# Recognition of ribosomal protein S9 by a helical minibinder

The surface covered by the binder consisted of two helical stretches of the target and the loops beside them. Small and aliphatic side chains made a nonpolar patch, bordered by charged and polar groups. The target was 30S ribosomal protein S9 from the Parcubacteria group, and the binder was a 65-residue miniprotein. All structures and outcomes described here were computed, not measured.

Target sequence: MPRAKAKTPKKKKVEEKKEPLAPARYIEAVGRRKTAVARVRLYPGSAGVSVNERTIETYFPWLTLQETALAPLKRAAQDAKYKITAKISGGGIRAQAEALRLGISRALVKERAELRPVLKKLDFLK

Starting binder sequence: QDIVKYANKLADEIMDRAKAGEKVSDEEYDEAIRLLRETIKNDPKNAFVSRVFLDLVLEFREKYQ

Backbone model:
Amino acid sequence: MPRAKAKTPKKKKVEEKKEPLAPARYIEAVGRRKTAVARVRLYPGSAGVSVNERTIETYFPWLTLQETALAPLKRAAQDAKYKITAKISGGGIRAQAEALRLGISRALVKERAELRPVLKKLDFLK
Amino acid sequence: QDIVKYANKLADEIMDRAKAGEKVSDEEYDEAIRLLRETIKNDPKNAFVSRVFLDLVLEFREKYQ
Repeated sequence: MPRAKAKTPKKKKVEEKKEPLAPARYIEAVGRRKTAVARVRLYPGSAGVSVNERTIETYFPWLTLQETALAPLKRAAQDAKYKITAKISGGGIRAQAEALRLGISRALVKERAELRPVLKKLDFLK
Repeated sequence: QDIVKYANKLADEIMDRAKAGEKVSDEEYDEAIRLLRETIKNDPKNAFVSRVFLDLVLEFREKYQ
């Protein structure tokens, strides 16, 4: 049973050495608080924060919740720009802001391991 | 470079001890602060993390006396 001569297209051989034209790289992490879960993507070099496809100001209309969620960027990562996209579910609104804070903090540690002691001292990794 | 990592590690250890209720001497705080300030002076354009550690060490010294 010789495989049909064109059964395996040579597409596989043509693309082996090339890499896709991928969009911006991101670091993914998850933060949890009570029943709230925040799946965070951190994009170095870009700016902006969206939560569940809305601006953070729309999703968290209270300034204190916005400040809670973004504190890791303001306290430990102001030397660089980061875009954040997050999908959040579960829990109450404050728990969601805290879950987002943890998710951002974990993503920052993945990107910049030297920030772990700082974020721990600030209690942003709880 | 290596001094930056050393200074940050020393600061981290001192702050862990202070938070755990251990005594941290003035000499230990002074040494960590001196090293952090030296790292900032040696490379001010790349000293953001060192500045964050310095701010934290000073905050811990005030808080945990």

In the starting design, the binder's third helix laid V52, F53 and L56 across the nonpolar patch of target P117, V118 and L122. Binder F48 lay against target A76 through D79, and binder V49 met target E114. Target K121 was held by salt bridges from binder D12 and D16 and by packing from M15 and F60, while binder K19 paired with target D123. Each step edited the running best, initially this design, and was judged against it.

## Step 1: F60M

The edit F60M lowered predicted affinity and was dropped. In the third helix, binder F60 had rested against target K121, whereas the methionine variant could not be placed reliably on the target. A flat, rigid ring may have supported the lysine's hydrocarbon stem better than a flexible chain could.

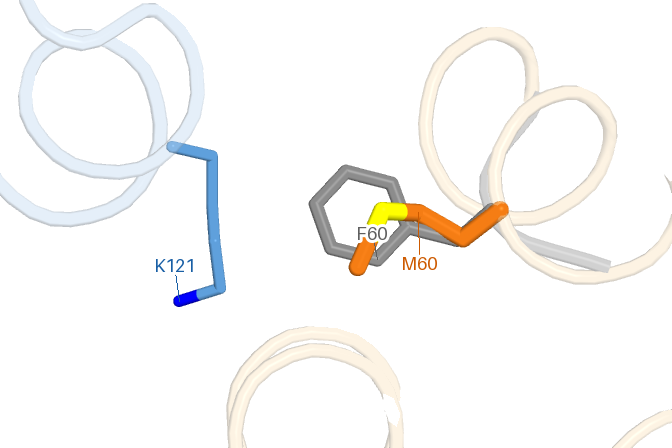
F60M is shown on the earlier design's pose beside target K121, with the old side chain gray, the new one orange and the target blue. These views use one predicted model apiece and draw its polar contacts as dashes; the discussion ignores those that don't recur across predictions.

## Step 2: D12Y

With D12Y, the binder was predicted to bind more weakly, so aspartate stayed. This first-helix residue had formed a salt bridge with target K121. Tyrosine removed the negative charge and added bulk, and no dependable binding geometry emerged to show which mattered more.

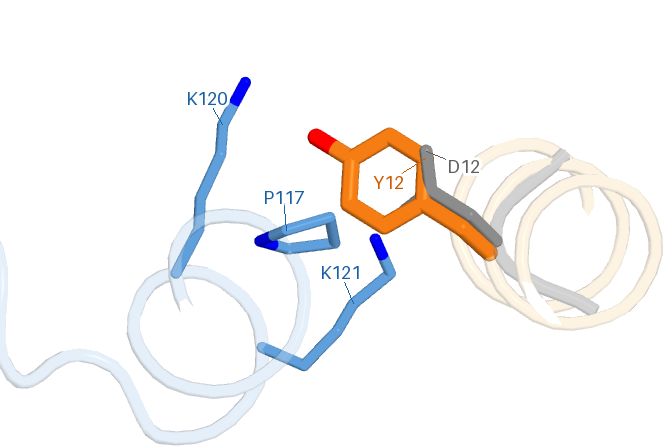
D12Y is overlaid on the earlier pose with target P117, K120 and K121.

## Step 3: D12N

The predicted effect of D12N was negative, and the edit was discarded. Asparagine is close to aspartate in size and shape but cannot form an ion pair with target K121. Even this conservative change left the binder's placement uncertain, which suggested that the charge itself was important.

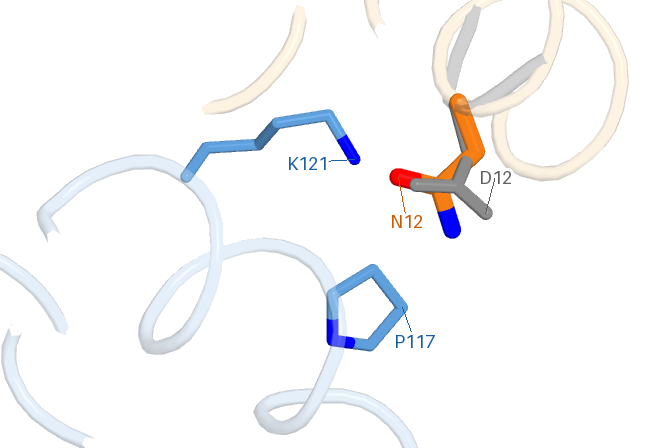
D12N appears on the earlier pose next to target P117 and K121.

## Step 4: D12I

On making D12I, the modelled interface deteriorated sharply, and the starting design remained the running best. Isoleucine offered no polar group to target K121, and the complex again lacked a trustworthy arrangement. Loss of the carboxylate, shared by all three replacements, was the simplest explanation for their common direction.

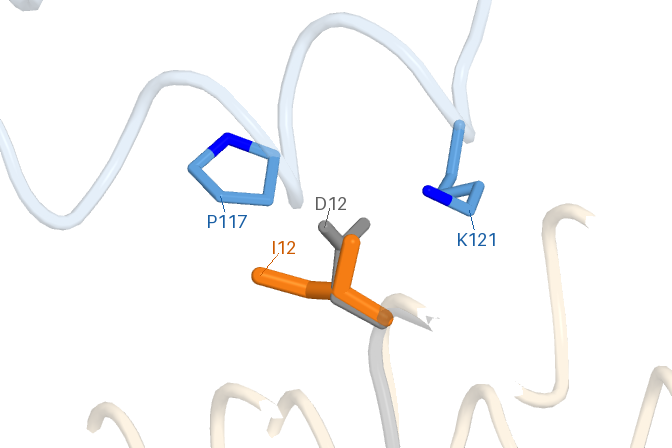
D12I is superimposed on the earlier pose near target P117 and K121.

## Step 5: N8F

Predicted affinity was higher with N8F, which became part of the running best. Neither asparagine nor phenylalanine at this first-helix position touched the target consistently, so the contacts did not explain the gain. Asparagine is a poor helix former, and replacing it may have steadied the binder.

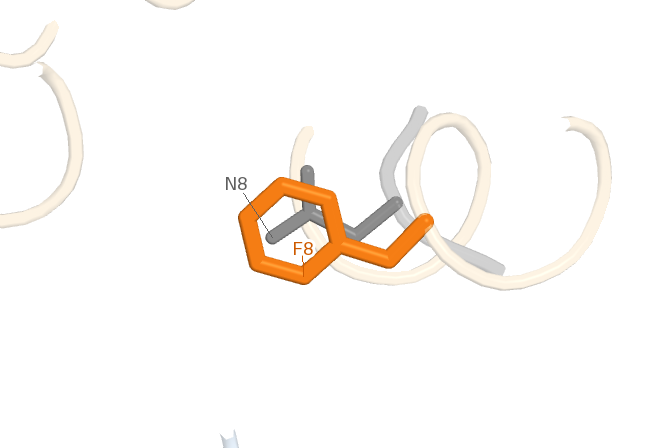
N8F is shown with no target residue close enough to be drawn.

## Step 6: E59L

E59L had a negative predicted effect and was not kept. In the running best, E59 on the binder's third helix formed a salt bridge with target R75, while leucine only grazed R75 and L122.

Other contacts shifted too. Binder K19 gained a hydrogen bond to the backbone of target K121, binder V52 reached target L115, and binder F48 exchanged target A76 for A80. These additions apparently did not make up for the lost ion pair.

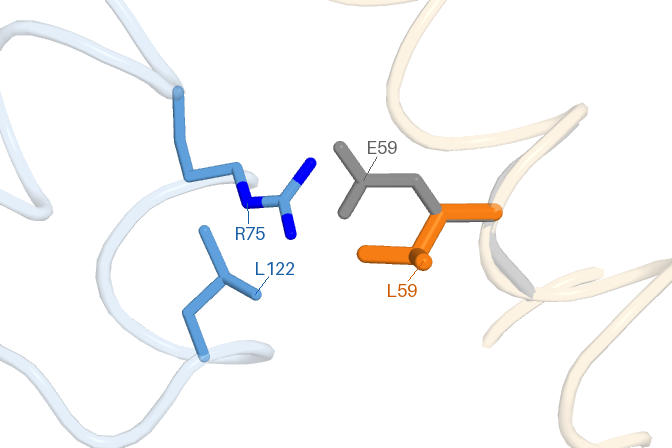
E59L is shown with target R75 and L122, the old binder laid onto the new pose.

## Step 7: F48E

The modelled interface improved with F48E, and the edit was carried forward. The third-helix phenylalanine had covered target A76, A77, Q78 and D79, whereas glutamate made only glancing contact with A77, Q78 and R112. Meanwhile, binder F8 came to rest on target E114, and binder D12 on target P117. Removing a large ring from this rather polar loop may have let the first helix settle closer.

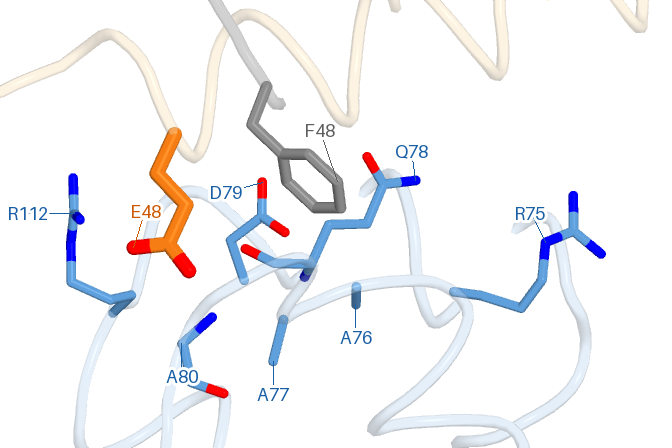
F48E is shown among target residues R75 through A80 and R112.

## Step 8: E48S

The E48S variant was predicted to bind more tightly and became the running best. Serine, like glutamate before it, made little direct contact, brushing target D79 and R112. Nearby, however, binder N46 gained a hydrogen bond to target R112. A short, neutral side chain plausibly left room for that bond and avoided placing a negative charge near D79.

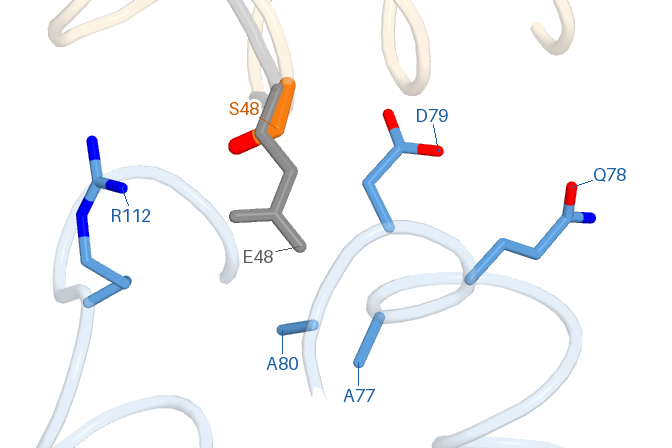
E48S is drawn with target A77 through A80 and R112.

## Step 9: D55N

D55N left predicted affinity essentially unchanged and was not adopted at this step. The aspartate, on the binder's third helix, had no persistent partner on the target, and asparagine merely skimmed target Q78. So light a contact seemed to add little.

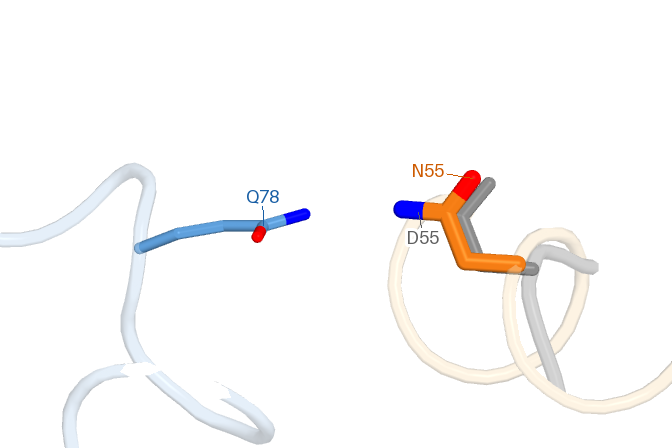
D55N is shown beside target Q78.

## Step 10: F60V

With F60V, predicted affinity was far lower, so phenylalanine was retained. Its ring had lain along target K121, and the valine variant had no well-defined position on the target. Valine is short and branches close to the backbone, so it probably could not cover the lysine as the ring had. Methionine's greater reach might explain its smaller penalty, although it was tried in an earlier design.

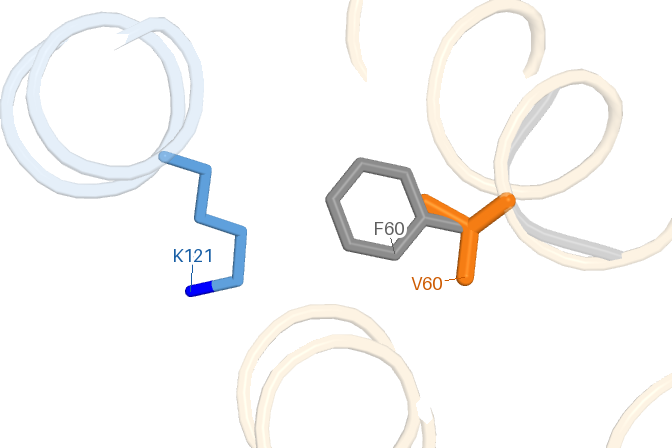
F60V is laid onto the earlier pose beside target K121.

## Step 11: V52A and D55N

Together, V52A and D55N greatly improved the modelled interface, and both entered the running best. Binder A52 kept the contacts that valine had made with target A76 and V118. One helical turn along, binder N55 formed a hydrogen bond to target Q78, where aspartate had made no lasting contact. The backbone of binder K45 also gained a hydrogen bond to target R112.

Alanine may have let the third helix approach more closely, bringing these polar groups within reach. D55N alone had been neutral, but V52A was never tried alone, so an effect of alanine could not be distinguished from cooperation between the edits.

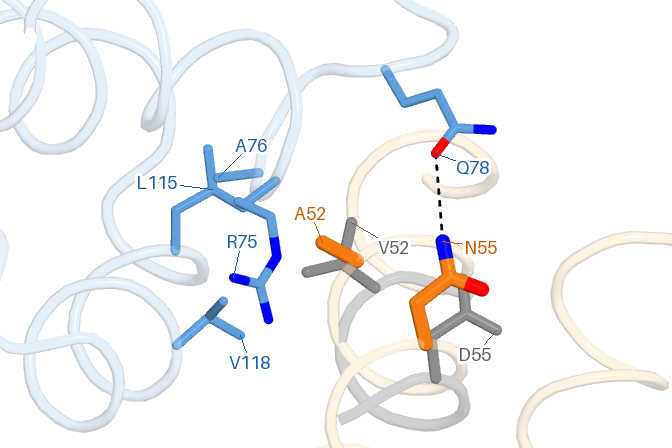
V52A and D55N are shown with target R75, A76, Q78, L115 and V118.

## Step 12: D2S and K45S

The combined predicted effect of D2S and K45S was neutral, and neither was kept. Binder position 2, in a loop, had no regular contact with the target before or after. At position 45, serine preserved the hydrogen bond to target R112, as was reasonable for a bond made through the binder's backbone.

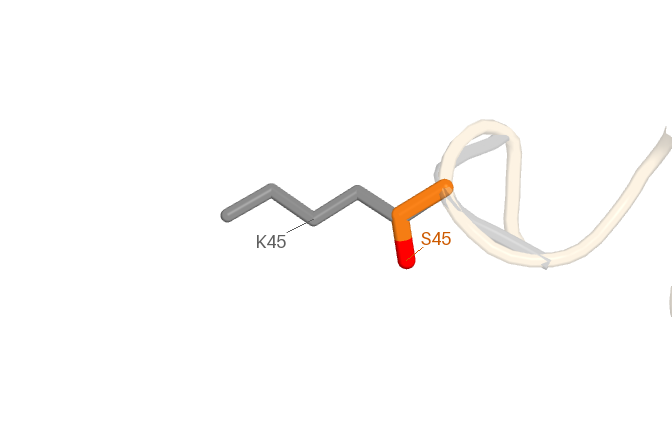
K45S is shown without target residues, none being near enough to draw.

## Step 13: F60Y

The F60Y variant was predicted to bind about as tightly as the running best, which stayed in place. Tyrosine lay against target K121 just as phenylalanine had. Set beside the losses with methionine and valine, this suggested that the position needed an aromatic ring and was indifferent to the added hydroxyl.

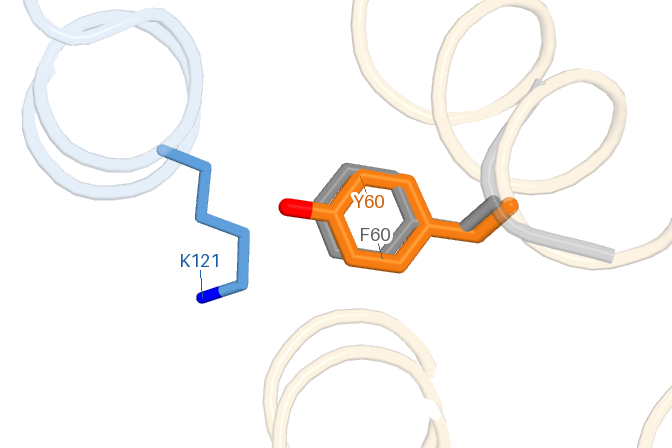
F60Y is drawn alongside target K121.

## Step 14: F8L

The modelled interface deteriorated with F8L, and the edit was set aside. Leucine retained the contact with target E114, but the hydrogen bonds from binder N46 and the K45 backbone to target R112 disappeared. The larger ring on the first helix may have helped to hold the start of the third helix in position, an indirect role that its own target contact would not reveal.

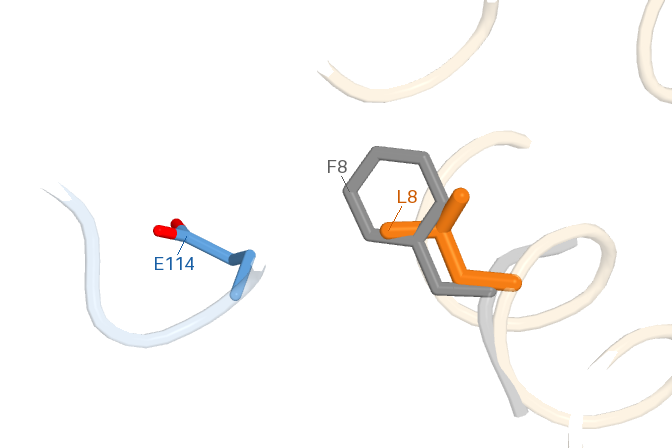
F8L is shown next to target E114.

## Step 15: L56F

L56F had a strongly negative predicted effect and was rejected. Leucine on the binder's third helix had fitted against target V118, K121 and L122, whereas the phenylalanine variant yielded no reliable complex. Both residues are hydrophobic, so the likely difficulty was shape, with a broad ring crowding a space suited to leucine.

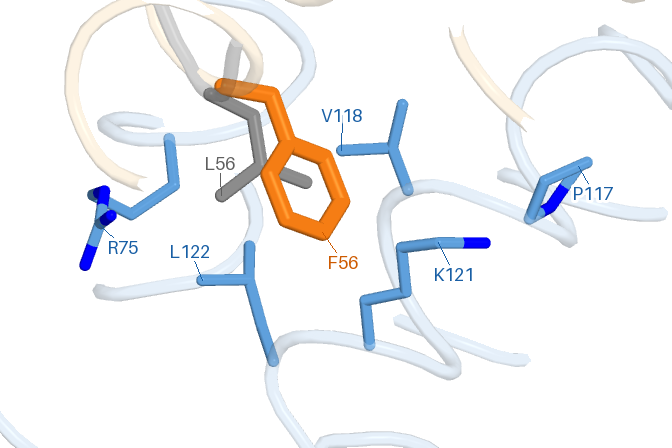
L56F is overlaid on the earlier pose with target R75, P117, V118, K121 and L122.

## Step 16: Y6R

After Y6R, predicted affinity was about the same, and the running best kept its tyrosine. Neither side chain at this first-helix position engaged the target steadily, which probably explained why a considerable change in chemistry was tolerated.

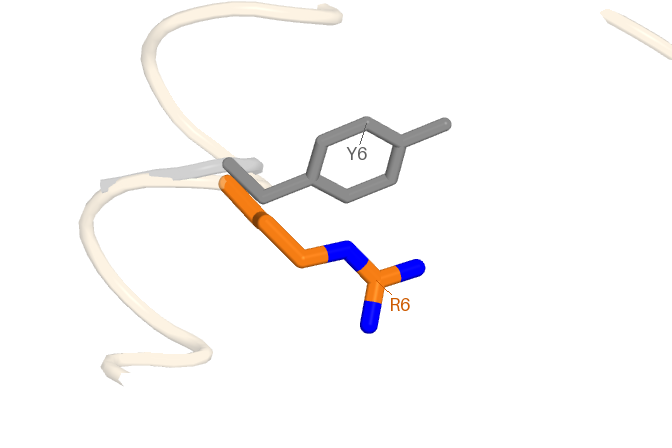
Y6R appears with no target residue within drawing distance.

## Step 17: E62A

E62A made no appreciable difference to the modelled interface and was not carried forward. Near the end of the binder's third helix, neither glutamate nor alanine held a contact with the target. Unlike binder E59, this acid had no salt bridge across the interface to lose.

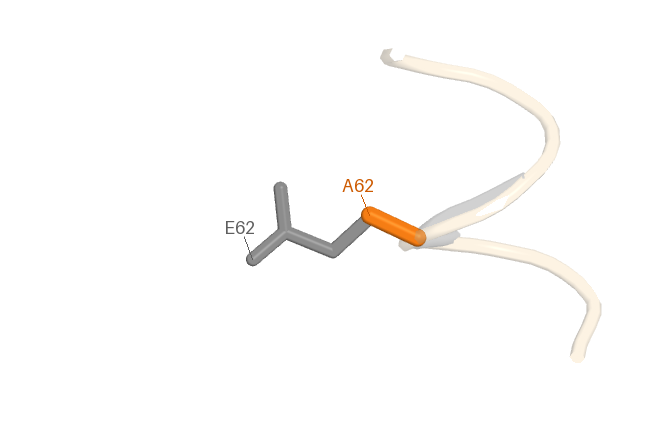
E62A is shown with no target residue close enough to include.

## The overall best design

The best design was the one reached in step 11, which differed from the start by N8F, F48S (by way of glutamate), V52A and D55N. Its predicted affinity was far higher than that of the starting design, and its interface was modelled with confidence.

Final binder sequence: QDIVKYAFKLADEIMDRAKAGEKVSDEEYDEAIRLLRETIKNDPKNASVSRAFLNLVLEFREKYQ

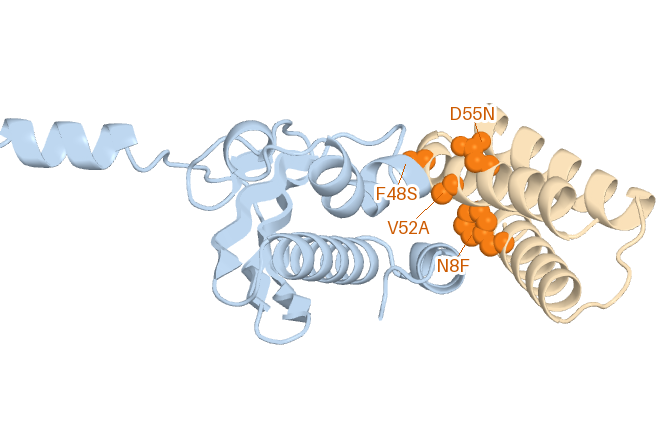
The whole final complex is shown with the target pale blue, the binder pale orange and the side chains that differ from the start as orange spheres.

## What this target wanted from a binder

The predictions favored a binder that met both parts of target K121, its charged tip and its hydrocarbon stem. Binder D12 and D16 supplied the salt bridges, while M15 and F60 supplied packing. Position 12 did best as aspartate and position 60 as an aromatic residue, either phenylalanine or tyrosine.

Across the nonpolar patch of target A76, L115, P117, V118 and L122, the favored design presented V49, A52, F53 and L56. Fit appeared to count for more than bulk, since leucine was strongly preferred to phenylalanine at position 56 and alanine at 52 was favored in combination with N55. Binder M15, D16, V49 and F53 were never varied, so their roles rested on modelled contacts alone.

Around the rim, the predictions favored mostly polar partners. Binder E59 paired with target R75, binder R51 with target D79, and binder N55 with target Q78, while binder N46 and the K45 backbone bonded to target R112. A small polar residue suited binder position 48, and phenylalanine suited position 8, beside target E114.

The changes to avoid, by these predictions, were loss of the charge at binder position 12 or 59, loss of the ring at 8 or 60, and a bulky aromatic group at 48 or 56. The side chains tried at positions 2, 6, 45 and 62 made little difference.